Side-chain replacements in a nanobody against a winged helix-turn-helix regulator

The target is a bacterial winged helix-turn-helix transcriptional regulator.

Target sequence: METLEGKWKFAIIYELLKKDCFRFKELERQIEGITPRMLIKELKALEKSDIISRKQYPTIPPKVEYALTKHGATLQPIMNVMHDWGKLHLDRKKKK

Starting nanobody, numbered sequentially along the chain: EVQLVESGGGVVQPGGSLRLSCAASGFTLSDNGAYWYRQAAGIERELIASIEDDGSTKYVDSVKGRFTISRDNSENTMYLQMNSLRAEDTGLYYCATIALDEDDEETVWGQGTLVTVSS

The structures and binding outcomes here are all computed predictions, with no measured affinity behind them.

Trial 1. What happens with D to T at position 101, where the binder's CDR3 loop just grazes target I40?

Prediction: Binding is improved, and this variant becomes the working design. T101 makes the same marginal contact, so the contacts do not explain the gain. Shedding a negative charge from a very acidic loop may help.

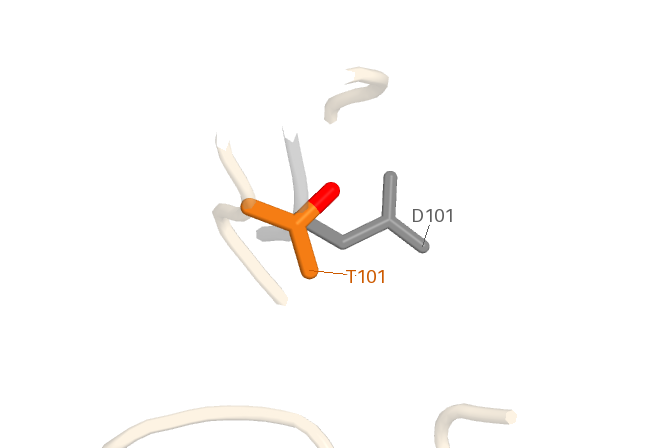
D to T at position 101, old side chain gray and new orange, with no target residue (blue in other close-ups) near enough to draw. Each close-up shows one of several predicted models, with close polar atoms joined by dashes; the description keeps to bonds found in a majority of the models.

Trial 2. Binder E102 and D104 form salt bridges with target R37 and K25, respectively. What comes of E to M at position 102 with D to N at position 104?

Prediction: Binding is essentially unchanged, and the working design stays. M102 only brushes target R37 and I40, while N104 hydrogen-bonds to target K25. The two bridges may be worth little here, as is common when water competes for charged groups.

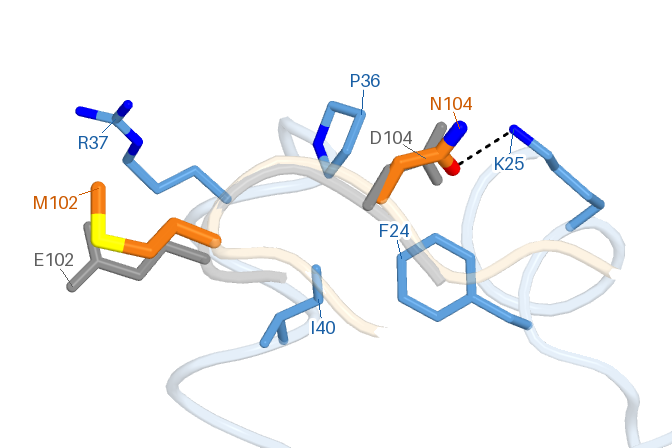
E to M at position 102 and D to N at position 104, with target K25, R37 and I40.

Trial 3. In CDR1, binder G33 makes a backbone hydrogen bond to target Q56, while binder D104 still pairs with target K25. What about G to A at position 33 with D to K at position 104?

Prediction: The pair is computed to be favorable, and both replacements are carried forward. A33 keeps the backbone bond, K104 gives up the salt bridge and merely skims target I40, and binder Y37 gains a hydrogen bond to the backbone of target P58. Alanine may steady CDR1, being less flexible than glycine, but this trial cannot divide the credit.

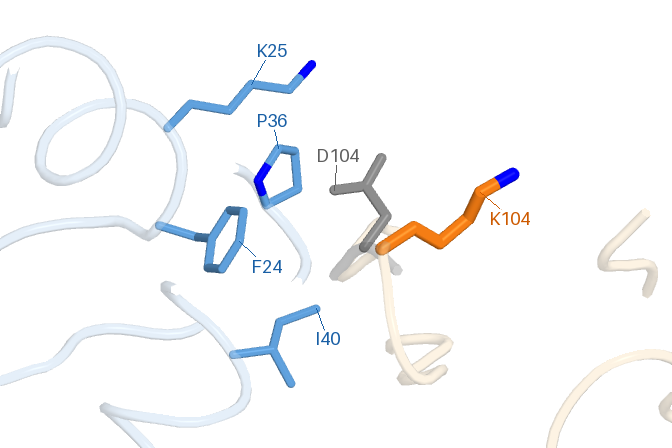
D to K at position 104, with target F24, K25, P36 and I40.

Trial 4. Binder N32 hydrogen-bonds to target R54, and T101 lies at the edge of target I40. How does N to D at position 32 fare with T to D at position 101?

Prediction: Binding is greatly reduced, so neither is kept. D32 forms a salt bridge with target R54 and rests against target Q56, but binder Y35 loses its hydrogen bond to that glutamine. Both this loss and the reversal of trial 1 plausibly contribute.

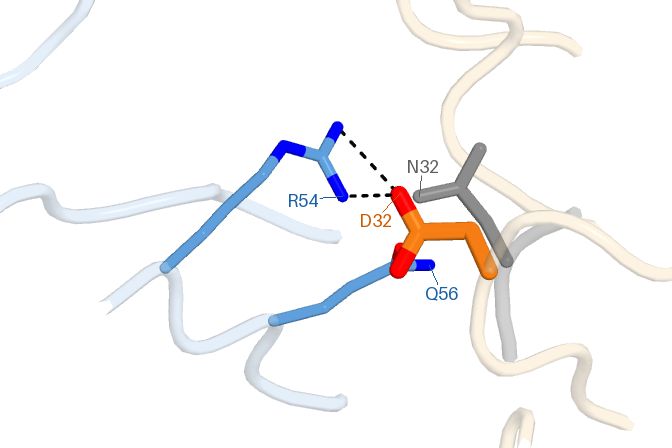
N to D at position 32, with target R54 and Q56.

Trial 5. Binder Y35 hydrogen-bonds to target Q56 and lies against target P58 and P62, while binder I98 contacts target Q56, P62, K63 and V64. What follows from Y to R at position 35 with I to L at position 98?

Prediction: The combination is computed to be strongly unfavorable and is dropped. No reliable bound arrangement emerges, so there are no new contacts to read. A flexible, charged arginine is probably a poor substitute for an aromatic ring against prolines, though leucine's different branching could also matter.

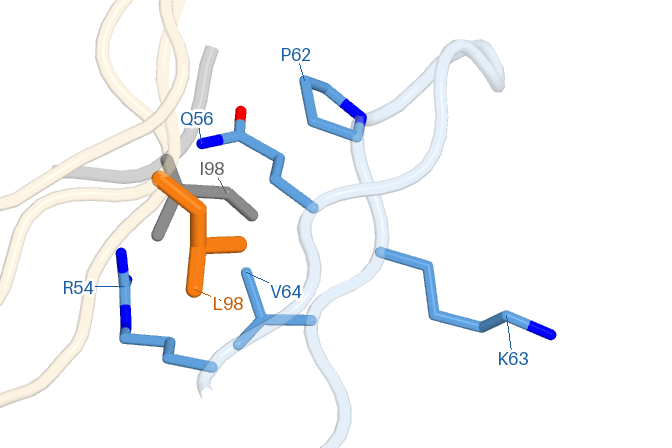
I to L at position 98, with target Q56, P62, K63 and V64.

Trial 6. Binder D103 leans on target R37, and T107 touches target P62 and hydrogen-bonds to its backbone. What about D to W at position 103 with T to Y at position 107?

Prediction: Binding is sharply reduced, and the working design stands. The nanobody cannot be placed on the target with confidence. One or both large rings may not fit where short polar side chains sat.

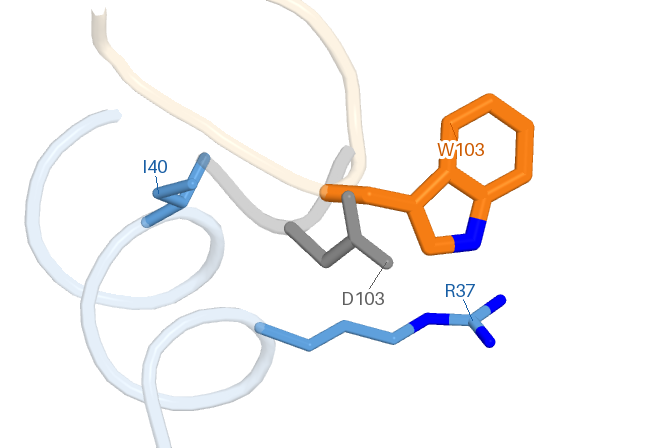
D to W at position 103, with target R37 and I40.

Trial 7. Binder Y35 meets target Q56, P58 and P62, and L100 nestles against target I40 and K44. What is the effect of Y to L at position 35 with L to F at position 100?

Prediction: This pair is computed to be highly unfavorable and is set aside. The modelled complex is too uncertain to interpret. Leucine lacks tyrosine's hydroxyl and flat face, and phenylalanine may crowd the target helix; either could be responsible.

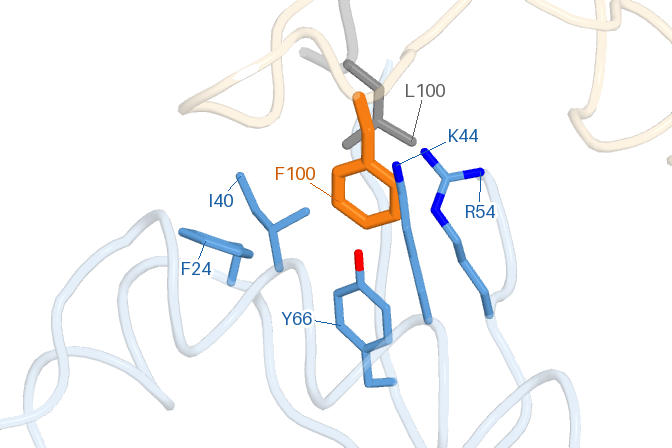
L to F at position 100, with target I40, K44 and R54.

Trial 8. Binder N32 offers target R54 a hydrogen bond. What does N to Y at position 32 do alone?

Prediction: Binding is about the same, and the replacement is not adopted. Y32 lies against target R54, and binder Y35 gains contacts with target Y57 and the Q56 backbone. Meanwhile, some packing on target R37, P62 and Y66 disappears, so gains and losses may cancel.

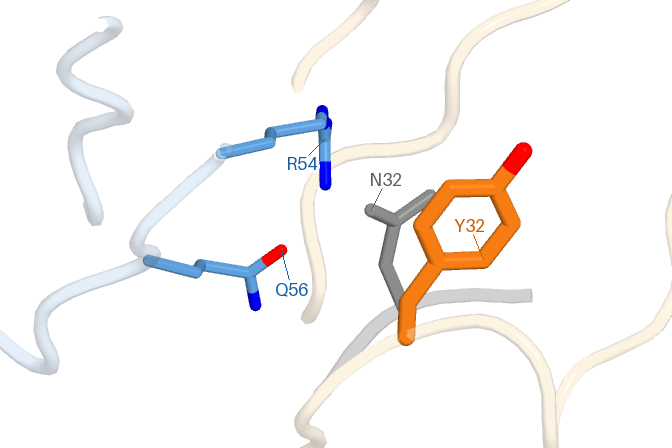
N to Y at position 32, with target R54 and Q56.

Trial 9. What happens with Y to I at position 35, where the binder's tyrosine hydrogen-bonds to target Q56 and covers target P58 and P62?

Prediction: Binding is reduced, so tyrosine stays. I35 still reaches both prolines but loses target Q56, and new backbone hydrogen bonds from binder I98 to target R54 and Q56 do not compensate. Hydrophobic contact alone seems insufficient at position 35, which probably needs tyrosine's reach and hydroxyl.

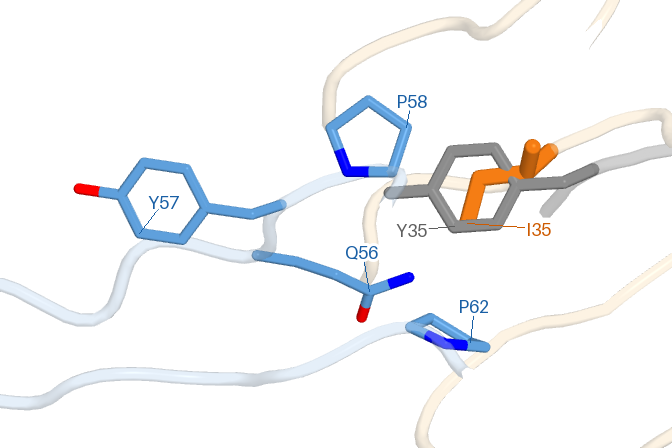
Y to I at position 35, with target Q56, Y57, P58 and P62.

Trial 10. With binder Y35 on target Q56, P58 and P62, and L100 on target I40 and K44, how does Y to L at position 35 fare with L to W at position 100?

Prediction: Binding is much reduced, and both are discarded. No dependable binding geometry is found. The L35 shared with trial 7 is a reasonable suspect, but both trials also put a bulky ring at position 100.

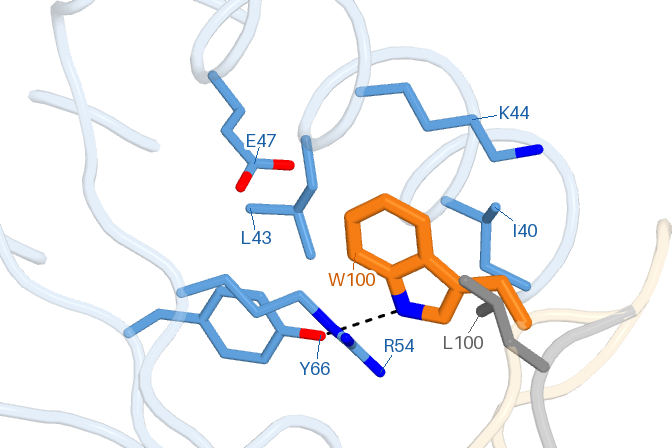
L to W at position 100, with target I40, K44, E47 and R54.

Trial 11. Binder T97 makes only glancing contact with target Q56, and E102 forms a salt bridge with target R37. What comes of T to L at position 97 with E to L at position 102?

Prediction: The change is computed to be unfavorable and is not kept. L97 scarcely reaches target P62, and L102 only brushes target R37 and I40. The salt bridge goes, as do the hydrogen bonds from binder N32 and Y35 to target R54 and Q56. Since trial 2 tolerates losing that bridge, the disturbed CDR1 contacts seem the likelier cause.

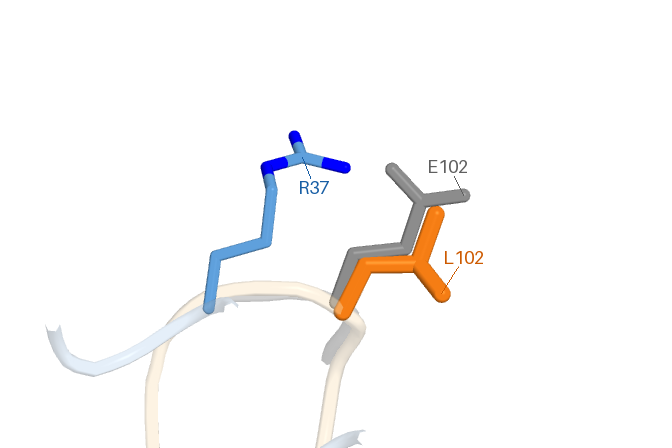
E to L at position 102, with target R37.

Trial 12. Binder N32 hydrogen-bonds to target R54, and the A33 backbone to target Q56. What about N to D at position 32 with A to G at position 33?

Prediction: Binding is reduced, leaving the working design as it is. D32 gains a salt bridge to target R54 and G33 keeps the backbone bond, but binder Y35 and Y37 lose hydrogen bonds to target Q56 and P58. As in trial 4, the new charge pair apparently fails to offset losses around it.

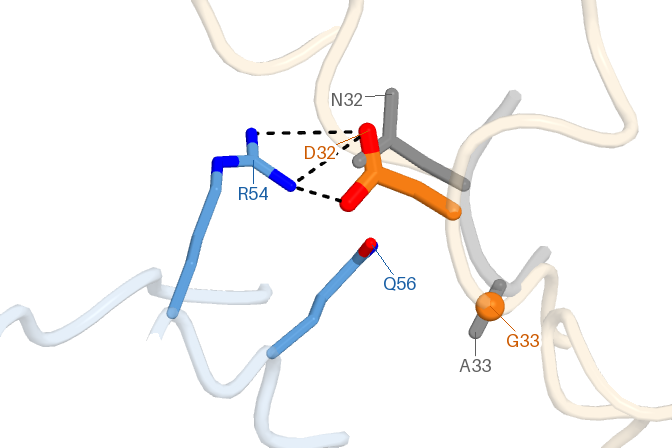
N to D at position 32 and A to G at position 33, with target R54 and Q56.

Trial 13. Binder N32 hydrogen-bonds to target R54, and I98 sits against target Q56, P62, K63 and V64. What follows from N to Y at position 32 with I to V at position 98?

Prediction: Binding is improved, and both replacements join the working design. Y32 rests on target R54. V98 gives up target K63 but adds backbone hydrogen bonds to target R54 and Q56. Because Y32 alone is neutral, valine appears to make the difference, at least alongside Y32. Its smaller side chain may let the backbone settle closer to the target strand.

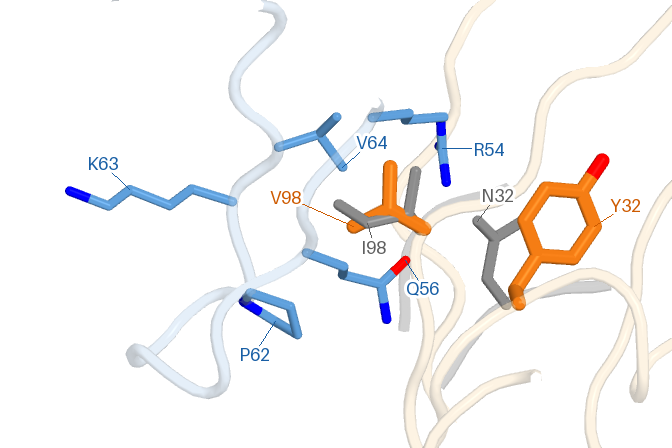
N to Y at position 32 and I to V at position 98, with target R54, Q56, P62 and V64.

Trial 14. Binder T101 now lightly touches target I40 and K44. What does T to S at position 101 do?

Prediction: Binding is effectively unchanged, and threonine remains. S101 just grazes target I40. Threonine's methyl group seems dispensable, consistent with trial 1 owing its gain to the removal of aspartate.

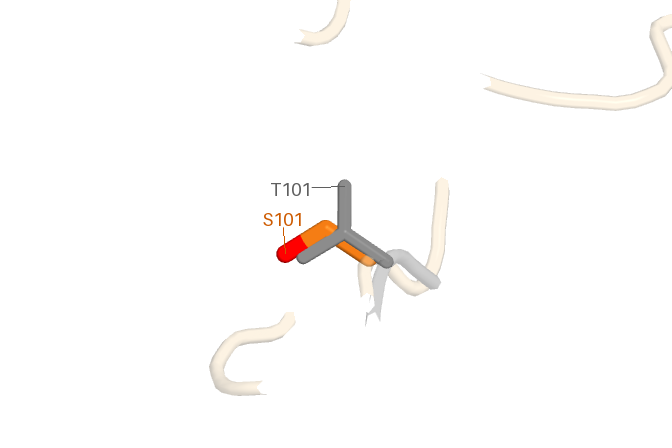
T to S at position 101, with no target residue near enough to draw.

Trial 15. Binder L100 contacts target I40, K44 and R54. Binder E105 touches target F24 and V64, forms a salt bridge with target R54 and hydrogen-bonds to target Y66. What about L to V at position 100 with E to L at position 105?

Prediction: The pair is computed to be very unfavorable and is rejected. V100 no longer reaches target R54. L105 lies against target F24, V64 and Y66 but can form neither polar bond, and binder Y35 and T97 each lose a hydrogen bond to target Q56. Losing glutamate's polar bonds is a likely cost, although the shorter V100 may share the blame.

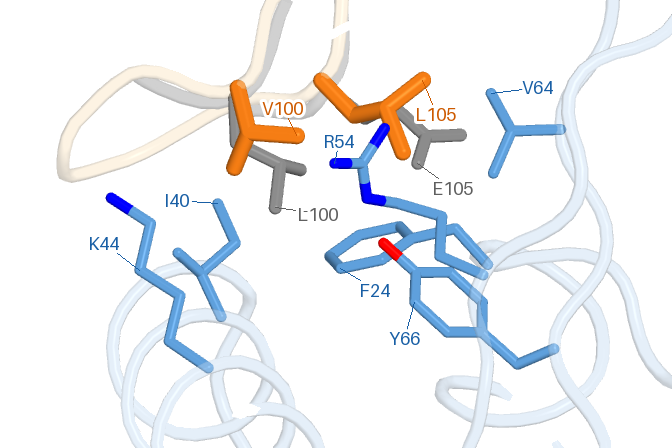
L to V at position 100 and E to L at position 105, with target F24, I40, R54 and Y66.

Trial 16. What is the effect of K to S at position 104, where the binder's lysine hardly meets target I40?

Prediction: Binding stays roughly level, and lysine is retained. S104 is just as peripheral. This suggests that the gain in trial 3 does not depend on a positive charge here.

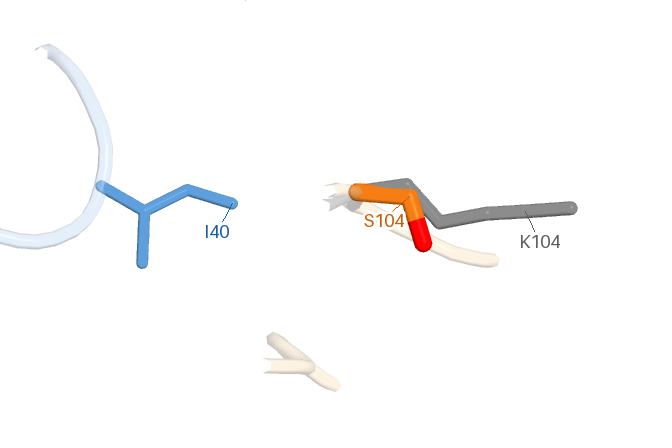
K to S at position 104, with target I40.

Trial 17. Binder A33 lies against target Q56 and makes a backbone hydrogen bond to it, while K104 skims target I40. How does A to T at position 33 fare with K to V at position 104?

Prediction: Binding is reduced, and neither is adopted. Both new residues keep the old contacts, yet binder Y35 loses its packing and hydrogen bonds with target Q56. Branched threonine may disturb that junction, though a contribution from V104 cannot be excluded.

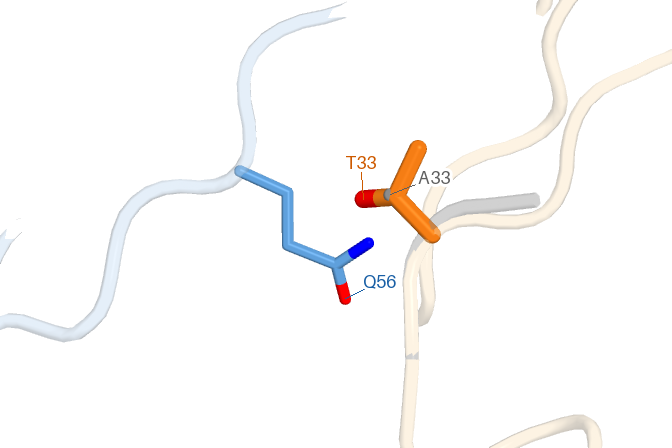
A to T at position 33, with target Q56.

The best design overall is that of trial 13, with predicted binding greatly improved over the start and a confidently modelled interface. It differs from the starting nanobody in carrying Y32, A33, V98, T101 and K104.

Final sequence: EVQLVESGGGVVQPGGSLRLSCAASGFTLSDYAAYWYRQAAGIERELIASIEDDGSTKYVDSVKGRFTISRDNSENTMYLQMNSLRAEDTGLYYCATVALTEDKEETVWGQGTLVTVSS

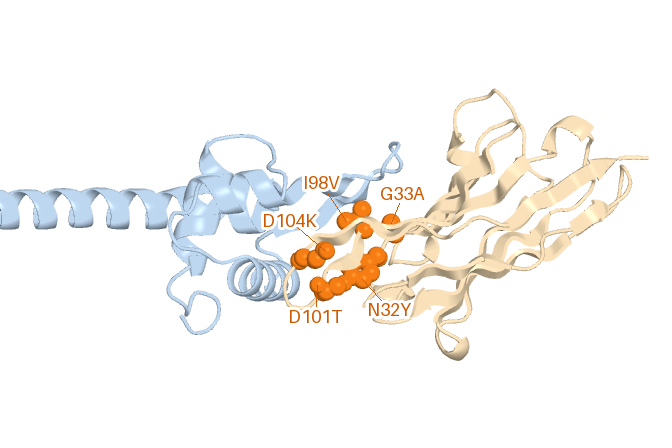
The final complex, with the target pale blue, the binder pale orange and side chains that differ from the start as orange spheres.

The predictions favor a binder built around target R54, Q56 and the proline-rich loop from P58 to P62. Tyrosine suits binder position 35, offering a ring to the prolines and hydrogen bonding to the glutamine. Every unfavorable variant with an interpretable structure loses a hydrogen bond between this position and target Q56. Binder framework residues Y37, L47 and W109 also cover the loop, though they are never varied.

Nearby, the predictions favor small side chains: alanine at binder position 33 and valine at 98, the latter tested alongside Y32. They support keeping leucine at 100 against target I40 and K44, and glutamate at 105 to engage target R54 and Y66. The binder's periphery is more forgiving, accepting threonine or serine at 101 and lysine or serine at 104.

The computed results argue against replacing binder Y35 or placing aspartate at 101. From paired replacements only, they also discourage aspartate at 32, threonine at 33, leucine at 97 or 105, and large aromatics at 100, 103 or 107. Above all, they favor preserving the hydrogen bonds around target Q56 over adding a salt bridge or more bulk.